The target is an SMI1/KNR4 family protein from Xanthocytophaga.

Target sequence: MEFISYPDLCVLLHETFPRYPLDRLNRYDITPATFEKIAELYNLPLPYKELPELLAFEEDTEKLYTKLFGETSVKDGKLIIITDEFIKEKKFAVMGSSYLHTFIHDYYSETYGMSLFQPLDVVFWYVDQKLLLLVHHEGYYAWLSYNWCKRNIR

Starting minibinder: DDDEREKAFYRKLIKRLIRRLARLFKRLFRSSSRSGDSESSVEKLIRKFLKLLRQFDKNSNNGDSDVRDFEEQYEKFLKLYKLVRKELRRLRR

Co-folded model of the target and the binder:
Amino acid sequence: MEFISYPDLCVLLHETFPRYPLDRLNRYDITPATFEKIAELYNLPLPYKELPELLAFEEDTEKLYTKLFGETSVKDGKLIIITDEFIKEKKFAVMGSSYLHTFIHDYYSETYGMSLFQPLDVVFWYVDQKLLLLVHHEGYYAWLSYNWCKRNIR
Amino acid sequence: DDDEREKAFYRKLIKRLIRRLARLFKRLFRSSSRSGDSESSVEKLIRKFLKLLRQFDKNSNNGDSDVRDFEEQYEKFLKLYKLVRKELRRLRR
Repeated sequence: MEFISYPDLCVLLHETFPRYPLDRLNRYDITPATFEKIAELYNLPLPYKELPELLAFEEDTEKLYTKLFGETSVKDGKLIIITDEFIKEKKFAVMGSSYLHTFIHDYYSETYGMSLFQPLDVVFWYVDQKLLLLVHHEGYYAWLSYNWCKRNIR
Repeated sequence: DDDEREKAFYRKLIKRLIRRLARLFKRLFRSSSRSGDSESSVEKLIRKFLKLLRQFDKNSNNGDSDVRDFEEQYEKFLKLYKLVRKELRRLRR
């Protein structure tokens, strides 16, 4: 597991979504709302689903993991995690997707003393599969696919 | 300009914590009503919450507040969030 700097993340996001202005990607706007605007701009489907377990007082992290990621795992590849705590620290976790379960259950909880899923937002960016999972603090989530967008990037 | 965006970021996070805390306190008050021993600890937590709310309102209306003021308030609200969750777990046992 490594960390990517805030400027490098912004460059990567702009390279991926060049129609979205880079100054809107700057700093504290890298949230599910940002990707909702990107999805609208690129006319991408963003089917939000409710997940009440995201709001539960007693979080069952393994149940959440199973529901969000399922048994159909995304292929091994580069995963970038964007949460409000990482936005605050201006550095973002980068890992192989196979490390995600350990990251959620061990690293994040020990480091921050709270769940990755509560009380804040989190975005899981599967760079190689051109997928993002948006998890909203009000208890809903969506998968965003942008595979065809590469043909429009310089 | 960057300072104002960073203040807005922390204000957004604090508002999310306030909403979560309000829900947790509603639950905590119900649980403590079933157990008389917990009422003084709940009252301490509520007083902390109200103090933080007053300080947040004061900072929001103070043109001289800087980013560090809101960052410190965020950390205090986050600490309170963790304390309230811990107390809810204690009362469930």

All structures here are predicted, and every binding outcome is computed from their interfaces rather than measured.

## Trial 1: Phe9Lys

Phe9, in the binder's first helix, nestles among the target's Tyr28, Asp84, Ile87 and Lys88. With lysine there, predicted binding is sharply reduced, and no reliable complex emerges. A flexible, charged chain probably cannot replace a ring in this partly hydrophobic site.

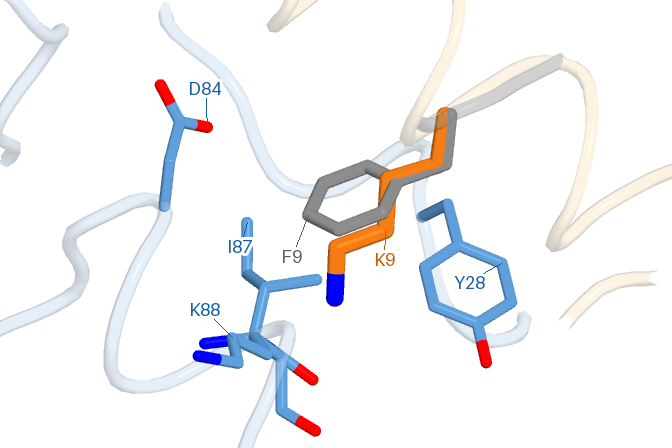
Phe9Lys overlaid on the earlier pose near Tyr28, Asp84, Ile87 and Lys88, with the old side chain gray, the new one orange and target residues blue. Dashes in these pictures mark polar contacts in a single prediction; the text counts only contacts that most of the models share.

## Trial 2: Leu78Ser and Tyr81Trp

In the binder's third helix, Leu78 rests against the target's Met114, and Tyr81 against its Pro119. The double mutant is a much poorer predicted binder, with no dependable placement. Serine may give up hydrophobic contact, or tryptophan may be too bulky.

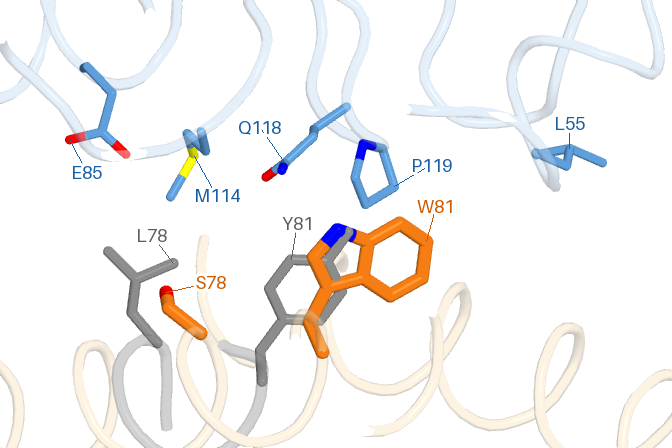
Leu78Ser and Tyr81Trp with the target's Glu85, Met114, Gln118 and Pro119.

## Trial 3: Leu13Phe

The binder's Leu13, one turn beyond Phe9, lies against the target's Asp84. Phenylalanine is predicted to be very harmful, leaving the docking uncertain. The space may be too tight for a rigid ring.

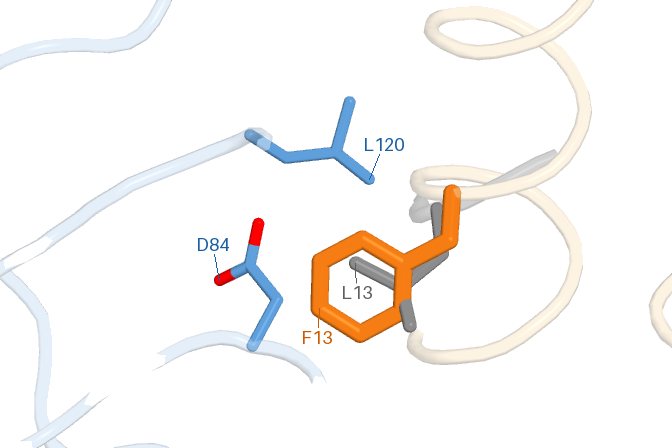
Leu13Phe beside the target's Asp84 and Leu120.

## Trial 4: Glu6Ile and Glu75Phe

The binder's Glu6 touches and hydrogen-bonds to the target's Tyr28, while Glu75 forms a salt bridge with the target's Lys88. This variant is far less likely to bind, by the model, which cannot place it reliably. Neither replacement can make those polar bonds, though either mutation could be responsible.

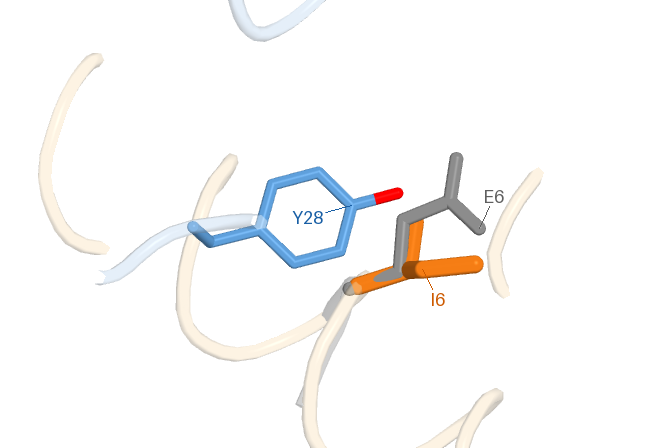
Glu6Ile overlaid on the earlier pose, near the target's Tyr28.

## Trial 5: Phe9His and Arg20Asn

Binder Phe9 occupies its site between the target's Tyr28 and Lys88, while Arg20 lies along target Pro119 and hydrogen-bonds to the His137 backbone. The pair badly underperforms in silico and yields no trustworthy complex. Histidine may be too polar, or asparagine too short to match arginine's reach.

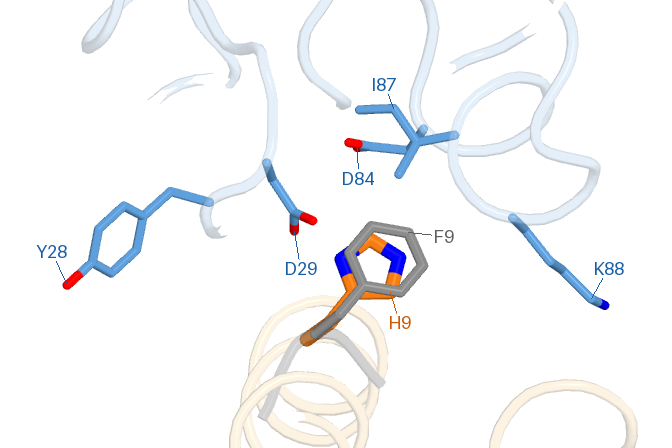
Phe9His among the target's Tyr28, Asp29, Asp84, Ile87 and Lys88.

## Trial 6: Leu78Gln

This time binder Leu78, the partner of target Met114, changes alone. Predicted binding is reduced. Gln78 hydrogen-bonds to the target's Glu85 instead, and although some contacts form elsewhere, binder Leu17 and Arg20 come away from target Pro119. The new polar bond apparently does not repay the lost hydrophobic packing.

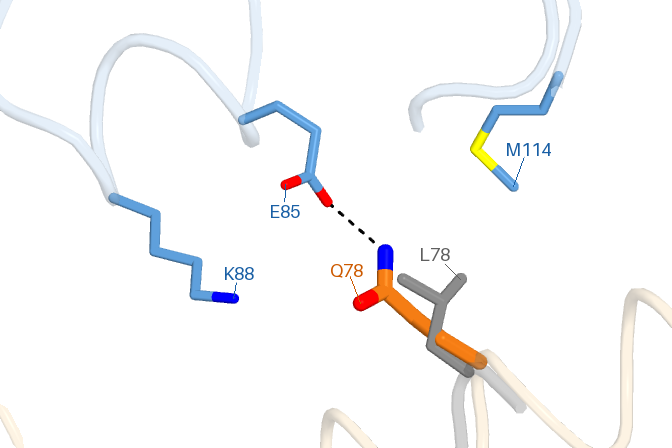
Leu78Gln with the target's Glu85, Lys88 and Met114.

## Trial 7: Leu13His and Arg23Leu

In the binder's first helix, Leu13 meets the target's Asp84 and Arg23 only grazes its Leu55. Together the mutations are predicted to be very harmful, and the binding mode is unresolved. A ring at position 13 is the likelier problem, given Leu13Phe, but Arg23Leu may contribute.

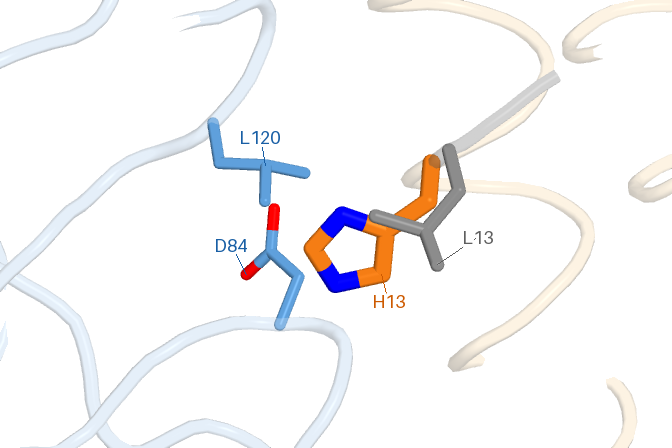
Leu13His next to the target's Asp84 and Leu120.

## Trial 8: Arg16Ile and Arg89Lys

Binder Arg16 forms salt bridges with the target's Asp84 and Asp121 and leans on its His137, while Arg89 just brushes target Glu58. The variant strongly outperforms the starting design in silico and becomes the best design so far.

Ile16 sits against the target's Leu120 and His137, and Lys89 makes no lasting contact. Binder Leu13 now also reaches Leu120, Lys12 takes over the bridge to Asp84, and Arg20 bonds to the target's Leu54 backbone. Hydrophobic cover for Leu120 plausibly explains the gain, although neither mutation is tested alone.

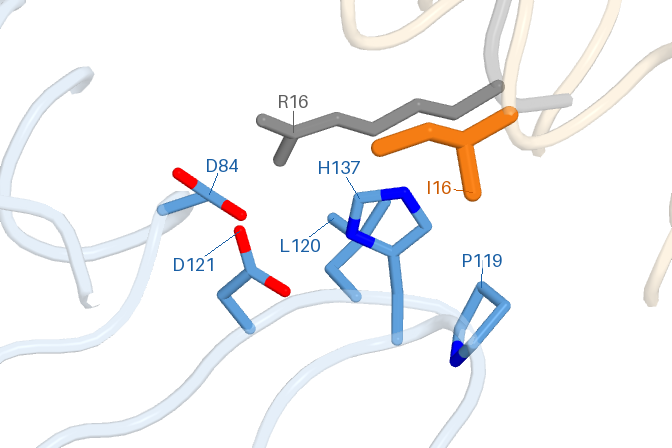
Arg16Ile with the target's Asp84, Pro119, Leu120, Asp121 and His137.

## Trial 9: Asp2Glu and Glu75Val

Binder Asp2 has no regular partner, and Glu75 pairs with target Lys88. Predicted binding is essentially unchanged, so neither mutation is kept. Glu2 skims the target's Tyr28 and Val75 loses contact, but binder Glu71 picks up the bridge to Lys88, which may compensate.

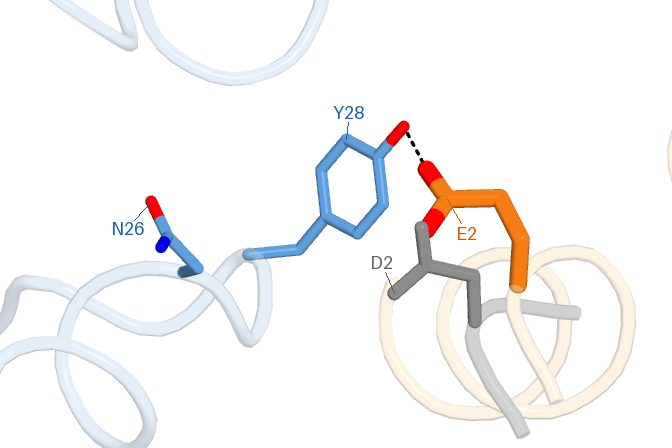
Asp2Glu near the target's Asn26 and Tyr28.

## Trial 10: Lys82Glu

Lys82, in the binder's third helix, hydrogen-bonds to the target's Tyr112 backbone and lies against its Met114. The charge reversal gives a poorer predicted binder. Glu82 hardly reaches target Gly113 and Met114, and binder Arg85 loses its bond to the target's Phe57 backbone. Glutamate is shorter and cannot donate a hydrogen bond to a carbonyl, which likely accounts for the drop.

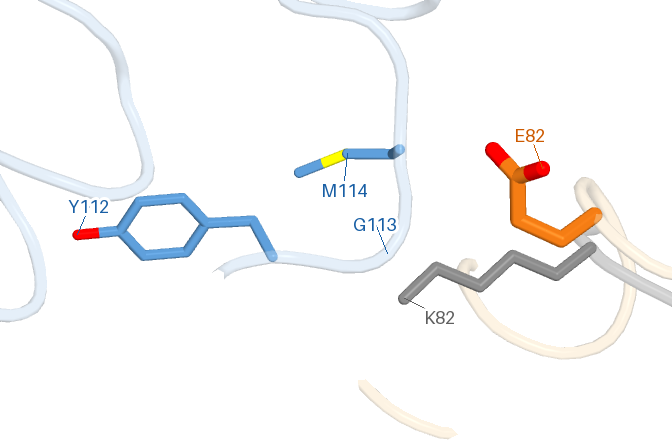
Lys82Glu beside the target's Tyr112, Gly113 and Met114.

## Trial 11: Tyr74Phe

Binder Tyr74 hydrogen-bonds to the target's Glu85 and touches its Leu120. Without the hydroxyl, the design is far less likely to bind, by the model, and has no convincing pose. Since the ring remains, the bond to Glu85 appears to be an important anchor.

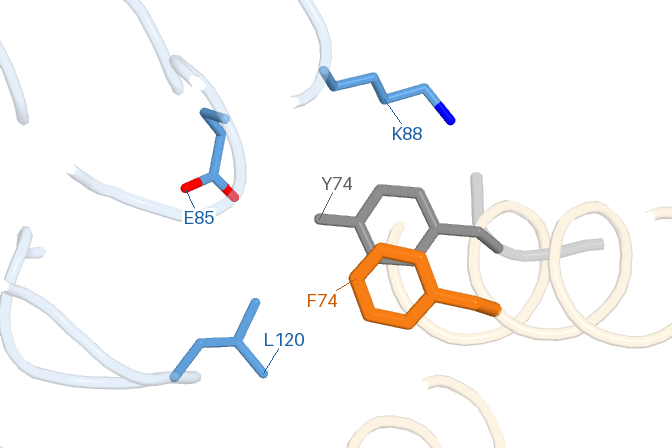
Tyr74Phe with the target's Glu85, Lys88 and Leu120.

## Trial 12: Phe9Asn and Tyr10Gly

The binder's Phe9 and Tyr10 both contact target Lys88, with Phe9 also meeting Tyr28, Asp84 and Ile87. Predicted binding is greatly reduced. The binder adopts a different pose in which neither new residue engages the target. Losing both rings probably removes an anchor, and glycine may also weaken the helix.

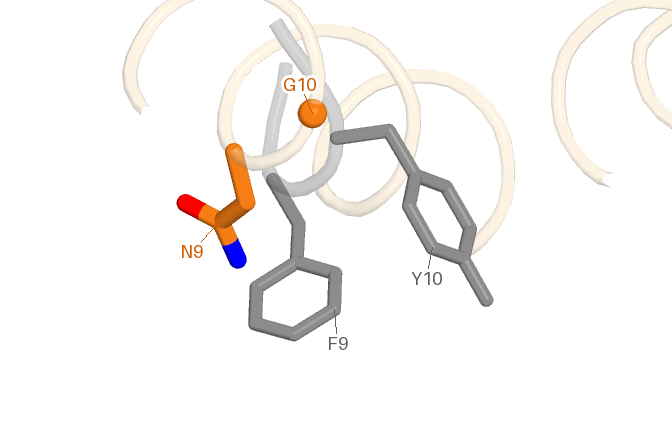
Phe9Asn and Tyr10Gly with the old binder overlaid on the new pose, where no target residue is near enough to draw.

## Trial 13: Arg5Phe

In the best design so far, Arg5 near the binder's N-terminus touches the target's Asn26. Phenylalanine is predicted to be helpful and is carried forward. It lies against target Arg27 and Tyr28, and binder Asp2 gains a hydrogen bond to Tyr28. A flat, neutral ring likely suits this loop better than a positive charge close to Arg27.

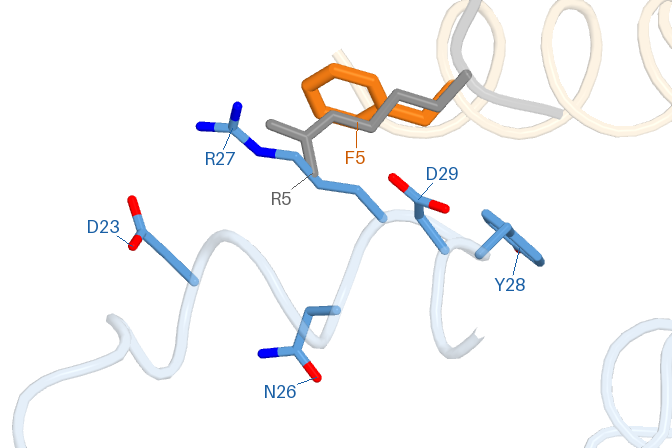
Arg5Phe by the target's Asp23, Asn26, Arg27, Tyr28 and Asp29.

## Trial 14: Leu13Lys and Ile16Thr

Binder Leu13 and Ile16 share the target's Leu120, and also touch its Asp84 and His137, respectively. This variant falls far short of the best design so far in silico, with no credible docking. Both replacements are more polar, so the hydrophobic cover over Leu120 is presumably lost.

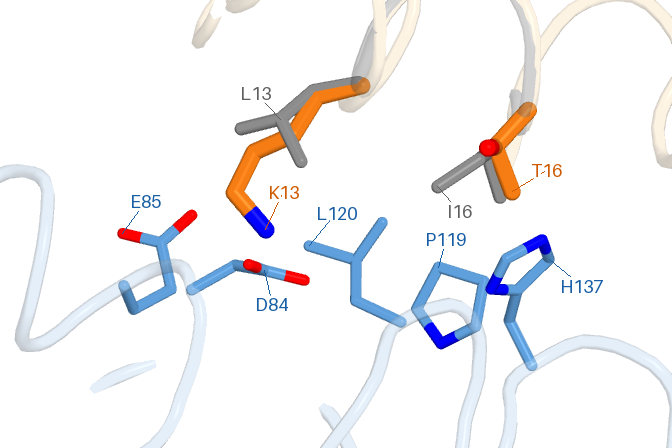
Leu13Lys and Ile16Thr overlaid on the earlier pose, near the target's Asp84, Pro119, Leu120 and His137.

## Trial 15: Leu13Ile and Arg27His

Binder Leu13 contacts the target's Asp84 and Leu120, while binder Arg27, farther along the first helix, rests on target Phe57. The result is a better predicted binder, and both mutations are kept.

Ile13 retains Asp84 but not Leu120. His27 fits against target Ala56 and Phe57 and hydrogen-bonds to the Leu55 backbone. Binder Arg20 gains target Phe57 and Gln118, and Glu6 trades its hydrogen bond to target Tyr28 for a salt bridge with Lys90. The compact histidine may drive the gain, but its share cannot be separated from isoleucine's.

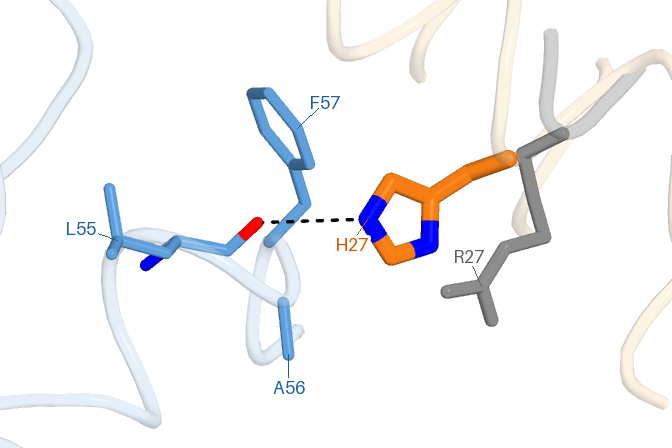
Arg27His with the target's Leu55, Ala56 and Phe57.

## Trial 16: Phe5Leu

Binder Phe5 lies against the target's Arg27 and Tyr28. With leucine, the design underperforms in silico. Leu5 touches the same residues, but distant contacts shift, and binder His27 loses its bond to target Leu55. An aromatic face probably fits this loop better, though the local contacts alone do not explain the difference.

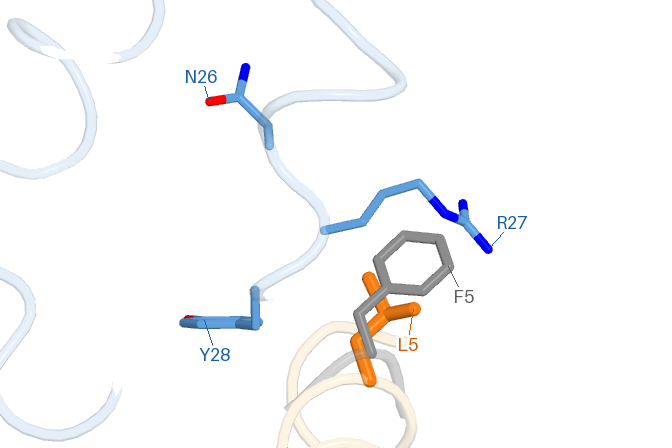
Phe5Leu near the target's Asn26, Arg27 and Tyr28.

## Trial 17: Leu45Phe and Arg85Met

Leu45, in the binder's second helix, has no steady role at the interface. Binder Arg85 touches target Phe57, hydrogen-bonds to Gln118 and the Phe57 and Glu58 backbones, and forms a salt bridge with Glu59. The mutations are predicted to be harmless but bring no gain, and are not kept. Phe45 stays out of contact and Met85 retains only Phe57. Binder Arg92 now pairs with target Glu59, perhaps offsetting the lost bonds.

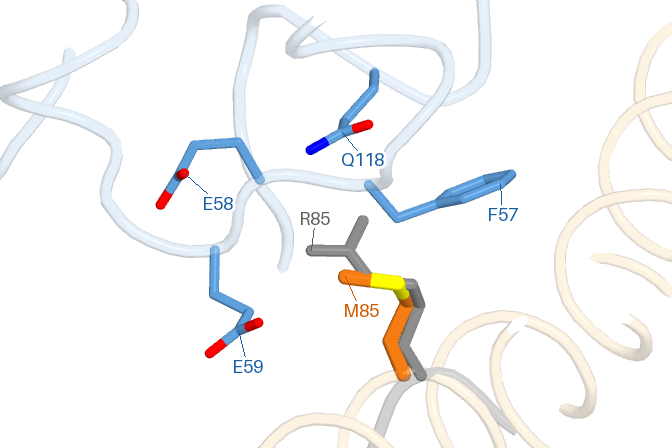
Arg85Met with the target's Phe57, Glu58, Glu59 and Gln118.

## The final design

The best design overall comes from trial 15 and carries Arg5Phe, Leu13Ile, Arg16Ile, Arg27His and Arg89Lys. It is a far better predicted binder than the starting design, with a confidently modelled interface.

Final sequence: DDDEFEKAFYRKIIKILIRRLARLFKHLFRSSSRSGDSESSVEKLIRKFLKLLRQFDKNSNNGDSDVRDFEEQYEKFLKLYKLVRKELKRLRR

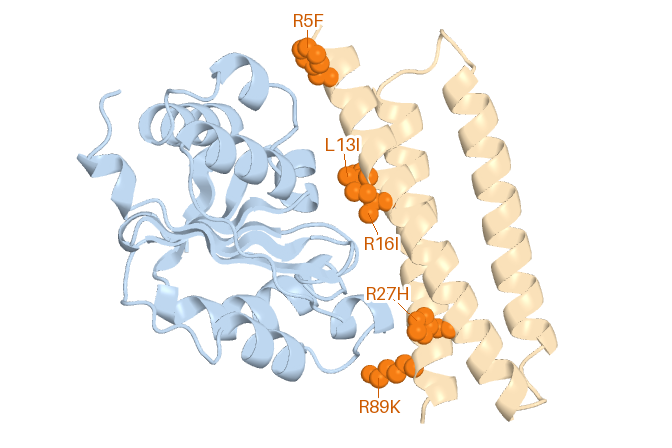
The final complex, with the target pale blue, the binder pale orange and side chains that differ from the start as orange spheres.

## What the target wants

The binder's first and third helices carry the interface. In the first, the predictions favor aromatic rings at 5 and 9 around the target's Tyr28, and branched hydrophobic side chains at 13 and 16 near its Asp84 and Leu120. His27 against the target's Leu55 to Phe57 is also favored, though it and both isoleucines come from paired mutations.

In the third helix, the predictions favor tyrosine at 74 to bond with target Glu85, leucine at 78 against Met114, and lysine at 82 to reach the Tyr112 backbone. Salt bridges from binder positions 16, 75 and 85 look replaceable when another residue takes over.

The model disfavors polar residues at 9 and 78, rings or charge at 13, an acid at 82, and loss of the hydroxyl at 74.